# Substitutions in a minibinder against gluconokinase

The binder covers a surface of helices and loops on a plant gluconokinase (Petrosaviidae), where nonpolar side chains mix with polar groups and exposed backbone.

Target sequence: MASNPKDRGLAIVIMGVSGSGKSTVAQMLAKSLGCMFVEADDFHSRKNKEKMRNGVPLSDTDRFPWLEALRDAIRKNINDCEMVTLTCSALQKKYRDILRTADQDYKPGNYTNCRVKFVCLEAPVEVIADRMKRRSEEGMHFMPLSLLQSQLDLLQIDEAEGIAKADATMSLEAIVDRVLVLLRTA

Starting binder, 67 residues: QLTPEELFERFAKFSEKNPEEAKKISKAALEGDENFDASFFDGLGLSEEEKELLKKNFIKPANEAQQ

Here is the predicted structure of the unmutated complex.
């Protein structure tokens, strides 16, 4: 029986595409675990916040320092033997690898023992698209289908990463229960 | 002048006829292509003002999607 690394901190990243419910799940999970929830958006630089306010697209040059600041914050929780939850779309492996360096023992490609764990919220594309269509009819129409598809294209998770998946079509309570089960076996 | 809703509807129709170009536009916005600008929407038959409005409304969800 493999030893559980429960004596070190753990960061749980709830990831996935727009409309998958990441923030709600991460916050409820933190409540259930009695741990901190980190709002990743708080770590954007003033420059990034200005670009977003002005409708300027963020690039990797903008995102990498933000991810590194976020990584440094969750590294403190891991080193202090604390748990933390956070949301991050983390659509590409390069973003996930930056966050993984919050565990100072992480070696690139050696995912199994990393103290940064990812749970990907999944739903069929037609379910997410239908949710976006309903939101449009309620006055929240700002997600083109091609943009949703591009997120899904980026989210080609390498199976070697061992990222746990949770069905985002279930109730919030069921999703959180699923994540808690996954964490017991990590 | 078209509303943001009408502009997205125009983009949706364009996307049906031009799926690879729509994918290129969405990818450029999502990844923050430094050359992303209103000219990406030239194929939609929109005024310059309408292309700028569509671009602006496209960028917000693209930035949010990568958070």
């Amino acid at each position: 029986m493999a030893s559980n690394p429960k004596d070190r901190g753990l960061a749980i990243v709830i990831m996935g595409v727009s409309g998958s419910g990441k923030s709600t799940v991460a916050q409820m999970l933190a409540k259930s675990l009695g741990c901190m929830f980190v709002e990743a958006d708080d770590f954007h630089s003033r420059k990034n916040k200005e670009k977003m306010r002005n409708g300027v697209p963020l690039s990797d040059t903008d995102r990498f320092p933000w991810l590194e600041a976020l990584r440094d914050a969750i590294r403190k929780n891991i080193n202090d033997c604390e748990m933390v939850t956070l949301t991050c779309s983390a659509l590409q492996k390069k973003y996930r690898d930056i966050l993984r360096t919050a565990d100072q023992d992480y070696k690139p490609g050696n995912y199994t023992n990393c103290r940064v764990k990812f749970v990907c919220l999944e739903a069929p594309v037609e379910v997410i698209a239908d949710r976006m269509k309903r939101r449009s009819e309620e006055g929240m129409h700002f997600m083109p289908l091609s943009l949703l598809q591009s997120q899904l294209d980026l989210l080609q998770i390498d199976e070697a990463e061992g990222i746990a998946k949770a069905d985002a079509t279930m109730s919030l309570e069921a999703i959180v229960d699923r994540v808690l089960v996954l964490l017991r076996t990590a | 002048q078209l509303t943001p809703e009408e502009l997205f509807e125009r983009f949706a129709k364009f996307s049906e006829k031009n799926p690879e170009e729509a994918k290129k536009i969405s990818k450029a916005a999502l990844e923050g292509d430094e050359n992303f600008d209103a000219s990406f929407f030239d194929g939609l038959g929109l005024s310059e003002e309408e292309k700028e409005l569509l671009k602006k409304n496209f960028i917000k969800p693209a930035n949010e999607a990568q958070q």

All structures and outcomes here come from computation, not from measured affinities. Each trial modifies the best design so far, called the reference.

## Trial 1: A29S/F58M/Q67L

Binder Ala29 grazes target Pro57, Phe58 packs against target Pro144, and Gln67 shares a backbone hydrogen bond with target Ser89. What is the expected effect on binding?

Prediction: Likely much impaired. No reliable binding pose emerges. Losing the ring against Pro144 may matter, but the substitutions cannot be separated.

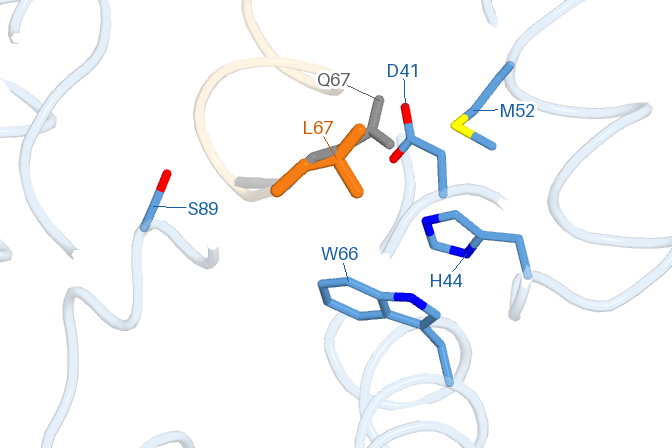
Q67L near target Asp41, His44 and Ser89, with the old side chain gray, the new one orange and target residues blue. Dashes in these pictures mark polar contacts in a single prediction; the discussion ignores those that don't recur across predictions.

## Trial 2: S26H/G32M/A62G

Binder Ser26 hydrogen-bonds to target Ser146 and the Leu147 backbone. Gly32 skims target residues 57–59, and Ala62 rests on target Leu147. Would the binder bind better or worse?

Prediction: Much worse, with no dependable pose. Histidine may crowd the serine's site, methionine may restrict a loop, and glycine may loosen a helix.

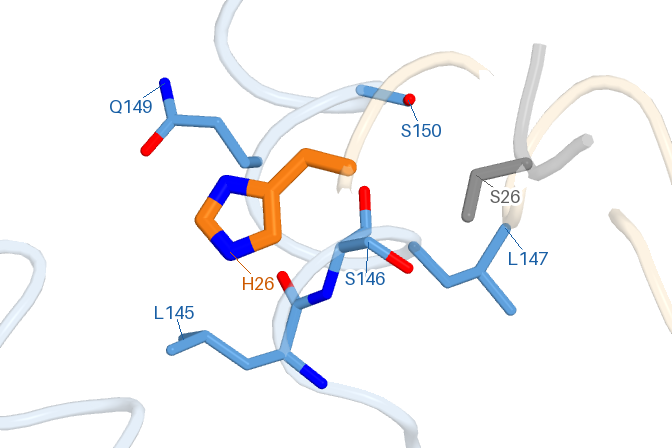
S26H near target Ser146 and Leu147, with the variant overlaid on the reference pose.

## Trial 3: P61L

Binder Pro61, in helix 4, lies against target Met143 and Leu147. Does leucine make the binder stick better?

Prediction: Yes, binding improves, and this becomes the reference. Leu61 packs only on Met143, while binder Glu5 and Lys60 reach target Phe142 and Gly55, respectively. Leucine restores the backbone NH that proline lacks, so a steadier helix may explain the gain.

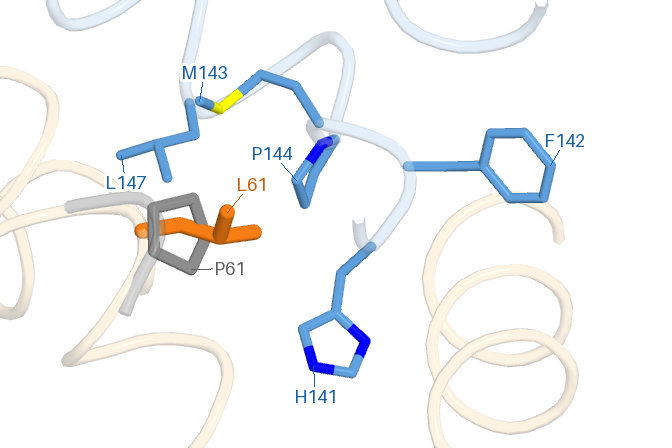
P61L beside target Met143 and Leu147.

## Trial 4: F11L/K23L/S26K

Binder Phe11 packs on target Pro144, Lys23 lightly touches target Ser150 and Asp153, and Ser26 bonds to target Ser146 and Leu147. How should binding compare with the reference?

Prediction: Likely far weaker, and no credible pose is found. Lysine may fit the serine's site poorly, though losing the Phe11 ring could also contribute.

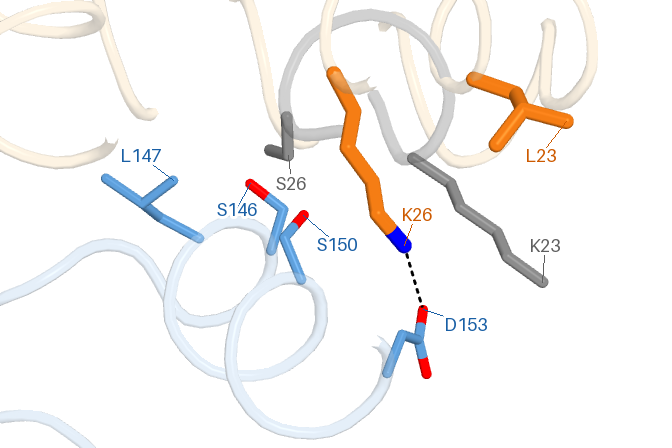
S26K and K23L near target Ser146, Leu147, Ser150 and Asp153.

## Trial 5: E5S/L30I/I59G/Q67N

Binder Glu5 touches target Phe142, and Leu30 sits among target Leu147, Ser150, Gln151 and Leu154. Ile59 covers target residues 55–57, while Gln67 meets target Asp41, Met52 and Ser89. Would binding be better or worse?

Prediction: Better, and all four substitutions carry forward. Asn67 hydrogen-bonds to target Asp41 and His44, Ile30 keeps leucine's partners, and Ser5 and Gly59 make little contact. Binder Phe36 now reaches target Pro57. The shorter amide may suit its polar neighbors, but no substitution earns the credit alone.

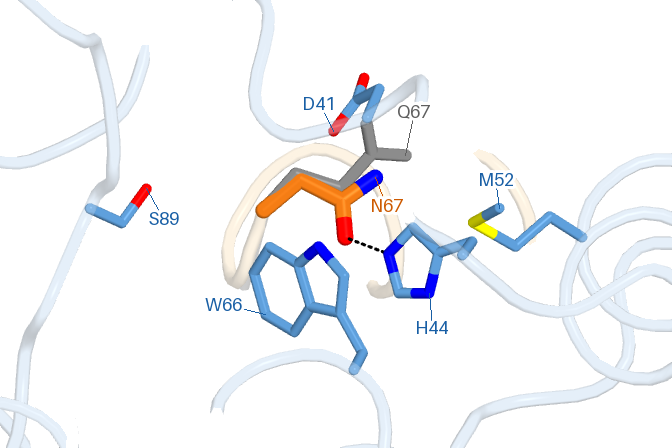
Q67N beside target Asp41, His44 and Ser89.

## Trial 6: F11H/K60Q/A62V

Binder Phe11 rests on target Pro144, Lys60 brushes target Met52, Arg53 and Gly55, and Ala62 touches target Leu147. Do these substitutions strengthen binding?

Prediction: No, they weaken it. His11 and Val62 keep their partners and Gln60 bonds to the target Arg53 backbone, but binder Phe58 loses Leu147 and Gln66 loses target Arg63. A more polar ring, or valine's poor fit to helices, could be responsible.

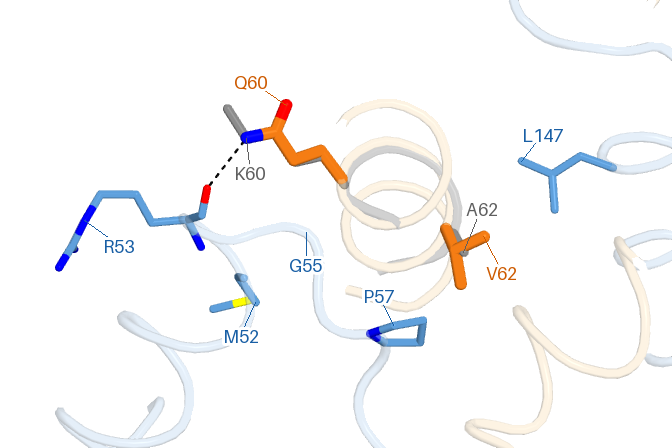
K60Q and A62V near target Arg53, Gly55 and Leu147.

## Trial 7: A22K/I30L/K56Q/F58R

Binder Ala22 grazes target Ser146, and Ile30 lies against target residues from Leu147 to Leu154. Lys56 contacts target Asn54, and Phe58 covers target Pro144 and Leu147. What binding outcome is expected?

Prediction: Likely severely impaired, without a trustworthy pose. Leu30 served in earlier references, so a likelier cause is arginine's charge against the nonpolar patch.

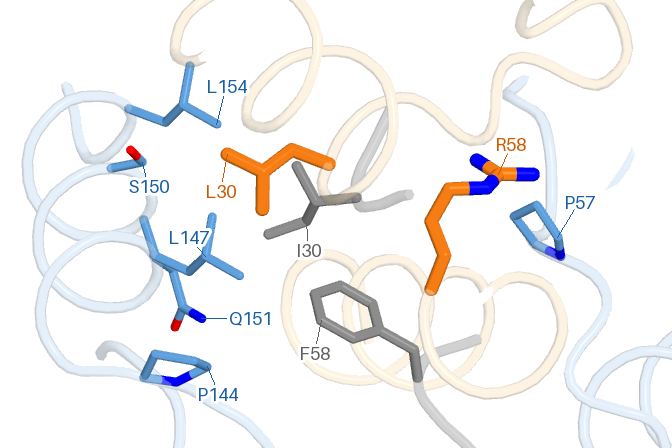
I30L and F58R near target Pro144, Leu147 and Leu154.

## Trial 8: I30L/K56V/Q66M

Binder Ile30 and Lys56 have the contacts just described, and Gln66 packs on target Arg63. Would the binder hold better or worse?

Prediction: Better, making this the reference. Met66 packs on target Arg63, Tyr95 and Leu154, and its backbone bonds to target Ser89. The Leu30 backbone bonds to Arg63, binder Gly32 pairs with the target Leu58 backbone, and Val56 makes only light contact. Methionine plausibly fills a partly nonpolar site, though its contribution is not isolated.

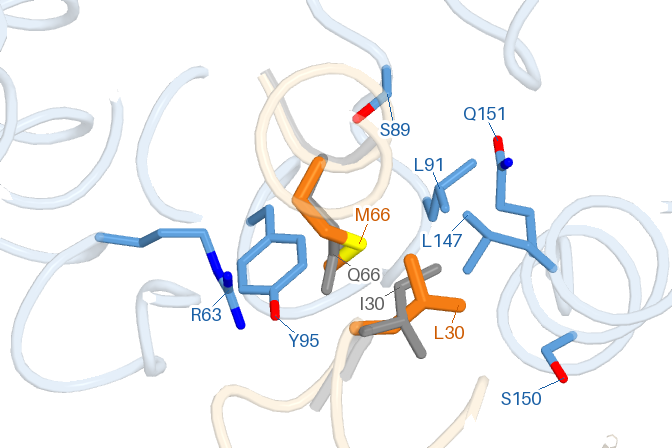
I30L and Q66M among target Arg63, Ser89, Tyr95 and Leu147.

## Trial 9: P4T/A22L/V56N

Binder Pro4 has no lasting target contact, Ala22 skims target Ser146, and Val56 skims target Asn54 and Gly55. Does this set improve binding?

Prediction: No, binding worsens. Leu22 now packs on Ser146, while Thr4 and Asn56 change little. The contacts do not explain the decline.

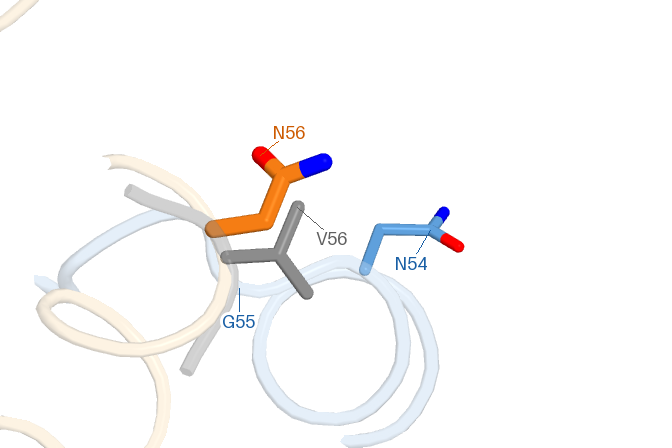
V56N beside target Asn54 and Gly55.

## Trial 10: P4V/E34P/N67S

Binder Pro4 and Glu34 make no steady contact, while Asn67 hydrogen-bonds to target Asp41, His44 and Ser89. How is binding expected to respond?

Prediction: Likely comparable, so the reference stays. Val4 and Pro34 remain uninvolved. Ser67 loses His44 but keeps the Asp41 and Ser89 bonds, which may suffice.

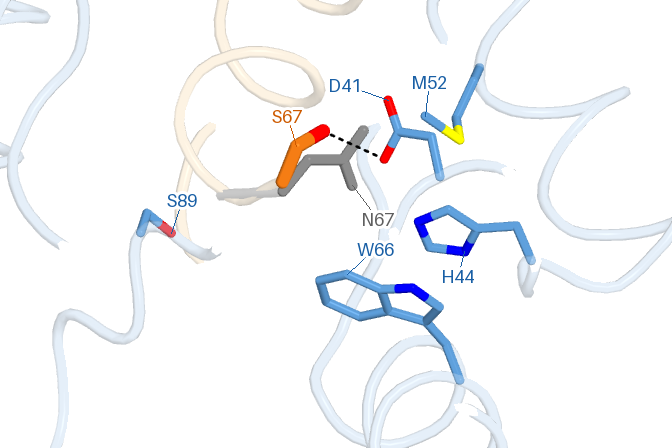
N67S near target Asp41, His44 and Ser89.

## Trial 11: F11Y/G32D/G59A/L61K

Binder Phe11 meets target Pro144, and Gly32 pairs with the target Leu58 backbone. Gly59 grazes target Gly55 and Pro57, and Leu61 packs on target His141 and Met143. Would binding be better or worse?

Prediction: Worse. Tyr11 keeps Pro144 and Ala59 packs more fully, but Asp32 loses the backbone pairing and Lys61 loses His141. Those losses may outweigh the added packing.

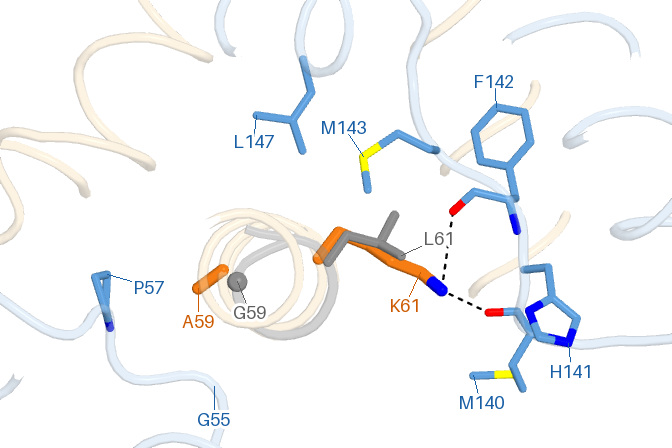
L61K and G59A near target Gly55, Pro57, His141 and Met143.

## Trial 12: P4E

Binder Pro4, in helix 1, has no stable target partner. Does glutamate help the binder stick?

Prediction: No, binding stays roughly level and the reference is kept. Glu4 hydrogen-bonds to target His141, and binder Lys23 forms a salt bridge with target Asp153. Such pairs probably gain little over contact with water.

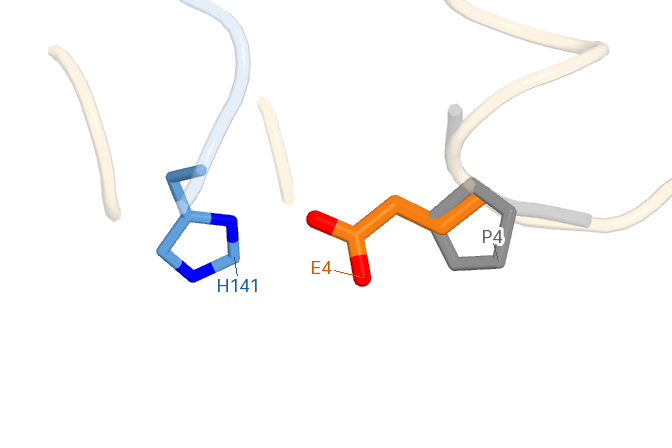
P4E beside target His141.

## Trial 13: P4R/A29I/A62M/A65M

Binder Pro4 makes no steady contact, while Ala29 and Ala62 brush target Pro57 and Leu147, respectively. Ala65 packs on target Gln151 and bonds through its backbone to target Ser89. What outcome is expected?

Prediction: Binding is likely much impaired. Arg4 forms a salt bridge with target Glu138, Ile29 packs on Pro57, and Met65 reaches target Ser18 and Leu152. However, the pose shifts: binder Phe8 and Phe11 leave target Pro144, and Ser26 loses its bond to target Ser146. The added bulk probably displaces the binder.

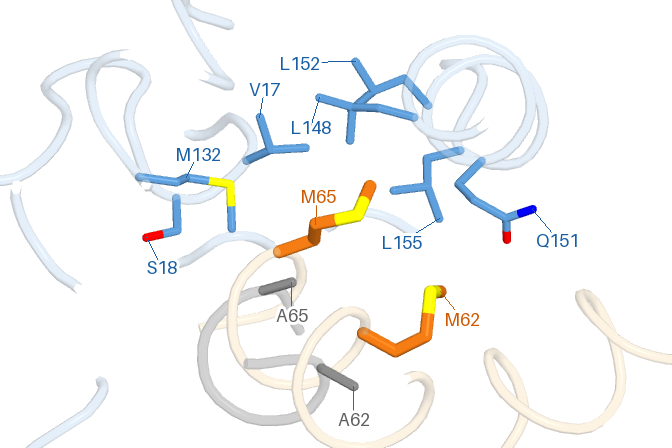
A65M and A62M near target Ser18, Gln151 and Leu152.

## Trial 14: S26Y/G59S/N67Y

Binder Ser26 bonds to target Ser146 and Leu147, Gly59 skims target Gly55 and Pro57, and Asn67 bonds to target Asp41, His44 and Ser89. Would the binder fare better or worse?

Prediction: Far worse. Tyr26 keeps its hydrogen bonds and Ser59 adds one to Gly55. Tyr67 packs on target Trp66 but no longer bonds to Asp41 or His44. Binder Phe11 and Phe58 both lose target Pro144, suggesting that the larger side chains disturb the fit.

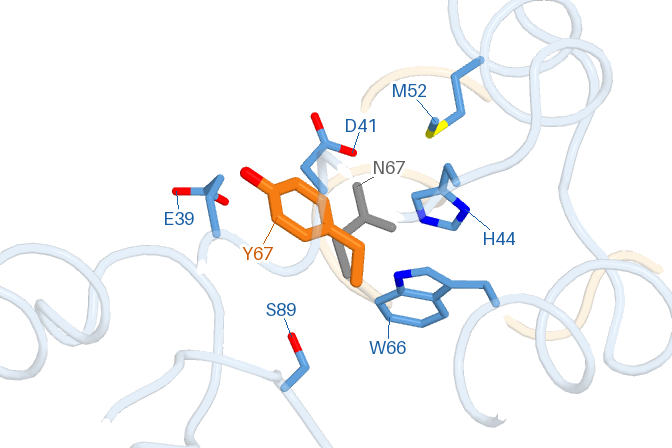
N67Y among target Asp41, His44, Trp66 and Ser89.

## Trial 15: F14W

Binder Phe14, in helix 1, has no persistent target contact. Does tryptophan improve binding?

Prediction: No, binding is about the same, and the reference stands. Trp14 also stays clear of the target, which probably explains the tolerance.

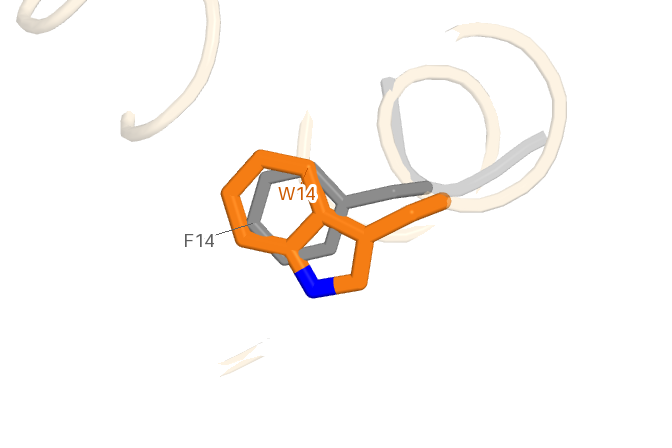
F14W, with no target residue close enough to draw.

## Trial 16: N67S

Binder Asn67 hydrogen-bonds to target Asp41, His44 and Ser89. What is expected from serine alone?

Prediction: Likely comparable binding, leaving the reference unchanged. Ser67 retains the Asp41 and Ser89 bonds, so the His44 bond appears dispensable.

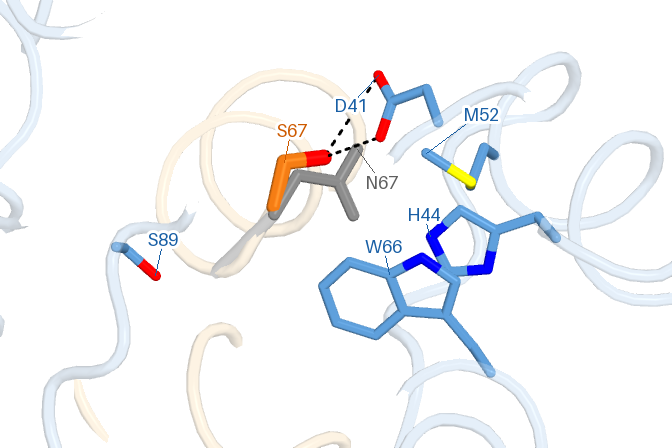
N67S beside target Asp41, His44 and Ser89.

## Trial 17: L30A/L61Y/N63R/M66F

Binder Leu30 and Met66 both meet target Arg63 and Leu154, and Leu61 packs on target His141 and Met143. Asn63 bonds to the backbone of target Val56 and Leu58. Would binding be better or worse?

Prediction: Much worse, with no convincing pose. Alanine removes packing, arginine probably cannot copy asparagine's short-range bonds, and the rings may crowd their sites. Their individual effects are unknown.

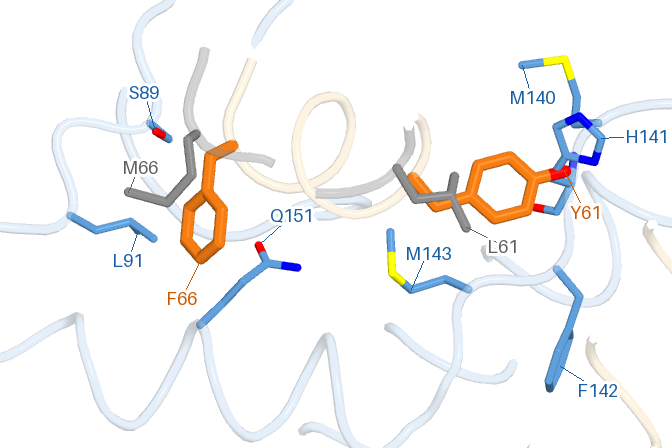
M66F and L61Y near target Ser89, His141 and Met143, with the variant overlaid on the reference pose.

## What this target wants from a binder

The best design comes from trial 8 and is predicted to bind far better than the start. It carries E5S/K56V/I59G/P61L/Q66M/Q67N, with Leu30 restored.

Final binder: QLTPSELFERFAKFSEKNPEEAKKISKAALEGDENFDASFFDGLGLSEEEKELLKVNFGKLANEAMN

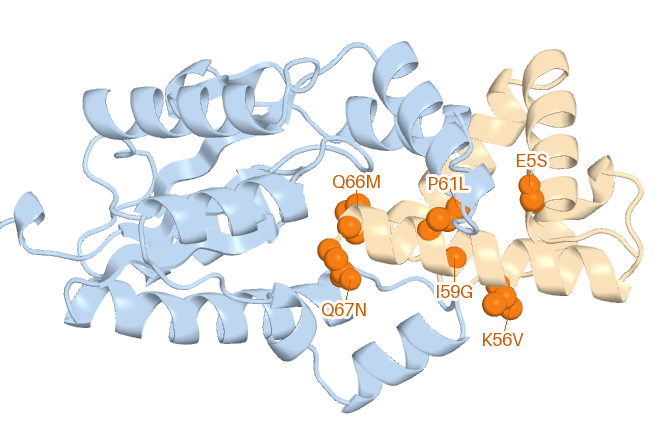
The final complex, with the target pale blue, the binder pale orange and side chains differing from the start as orange spheres.

The predictions favor phenylalanines at binder positions 8, 11 and 58 around target Pro144, and leucine at 61 against target His141 and Met143. They also favor an aliphatic side chain at binder position 30 against target Leu147 and Leu154, and methionine at 66 toward target Tyr95.

The favored polar contacts are compact. Binder Ser26 bonds to target Ser146, Asn63 to the target backbone at Val56 and Leu58, and asparagine or serine at 67 to target Asp41 and Ser89. Glycine at binder position 32 pairs with the Leu58 backbone.

The predictions argue against enlarging binder positions 26, 29, 62 and 65, placing charge at 58 or 61, or using large hydrophobic residues at 67, although these warnings all rest on combined substitutions. Changes at binder positions 4, 14 and 34 offer little predicted benefit, and extra contacts do not appear to compensate for losing the packing on target Pro144.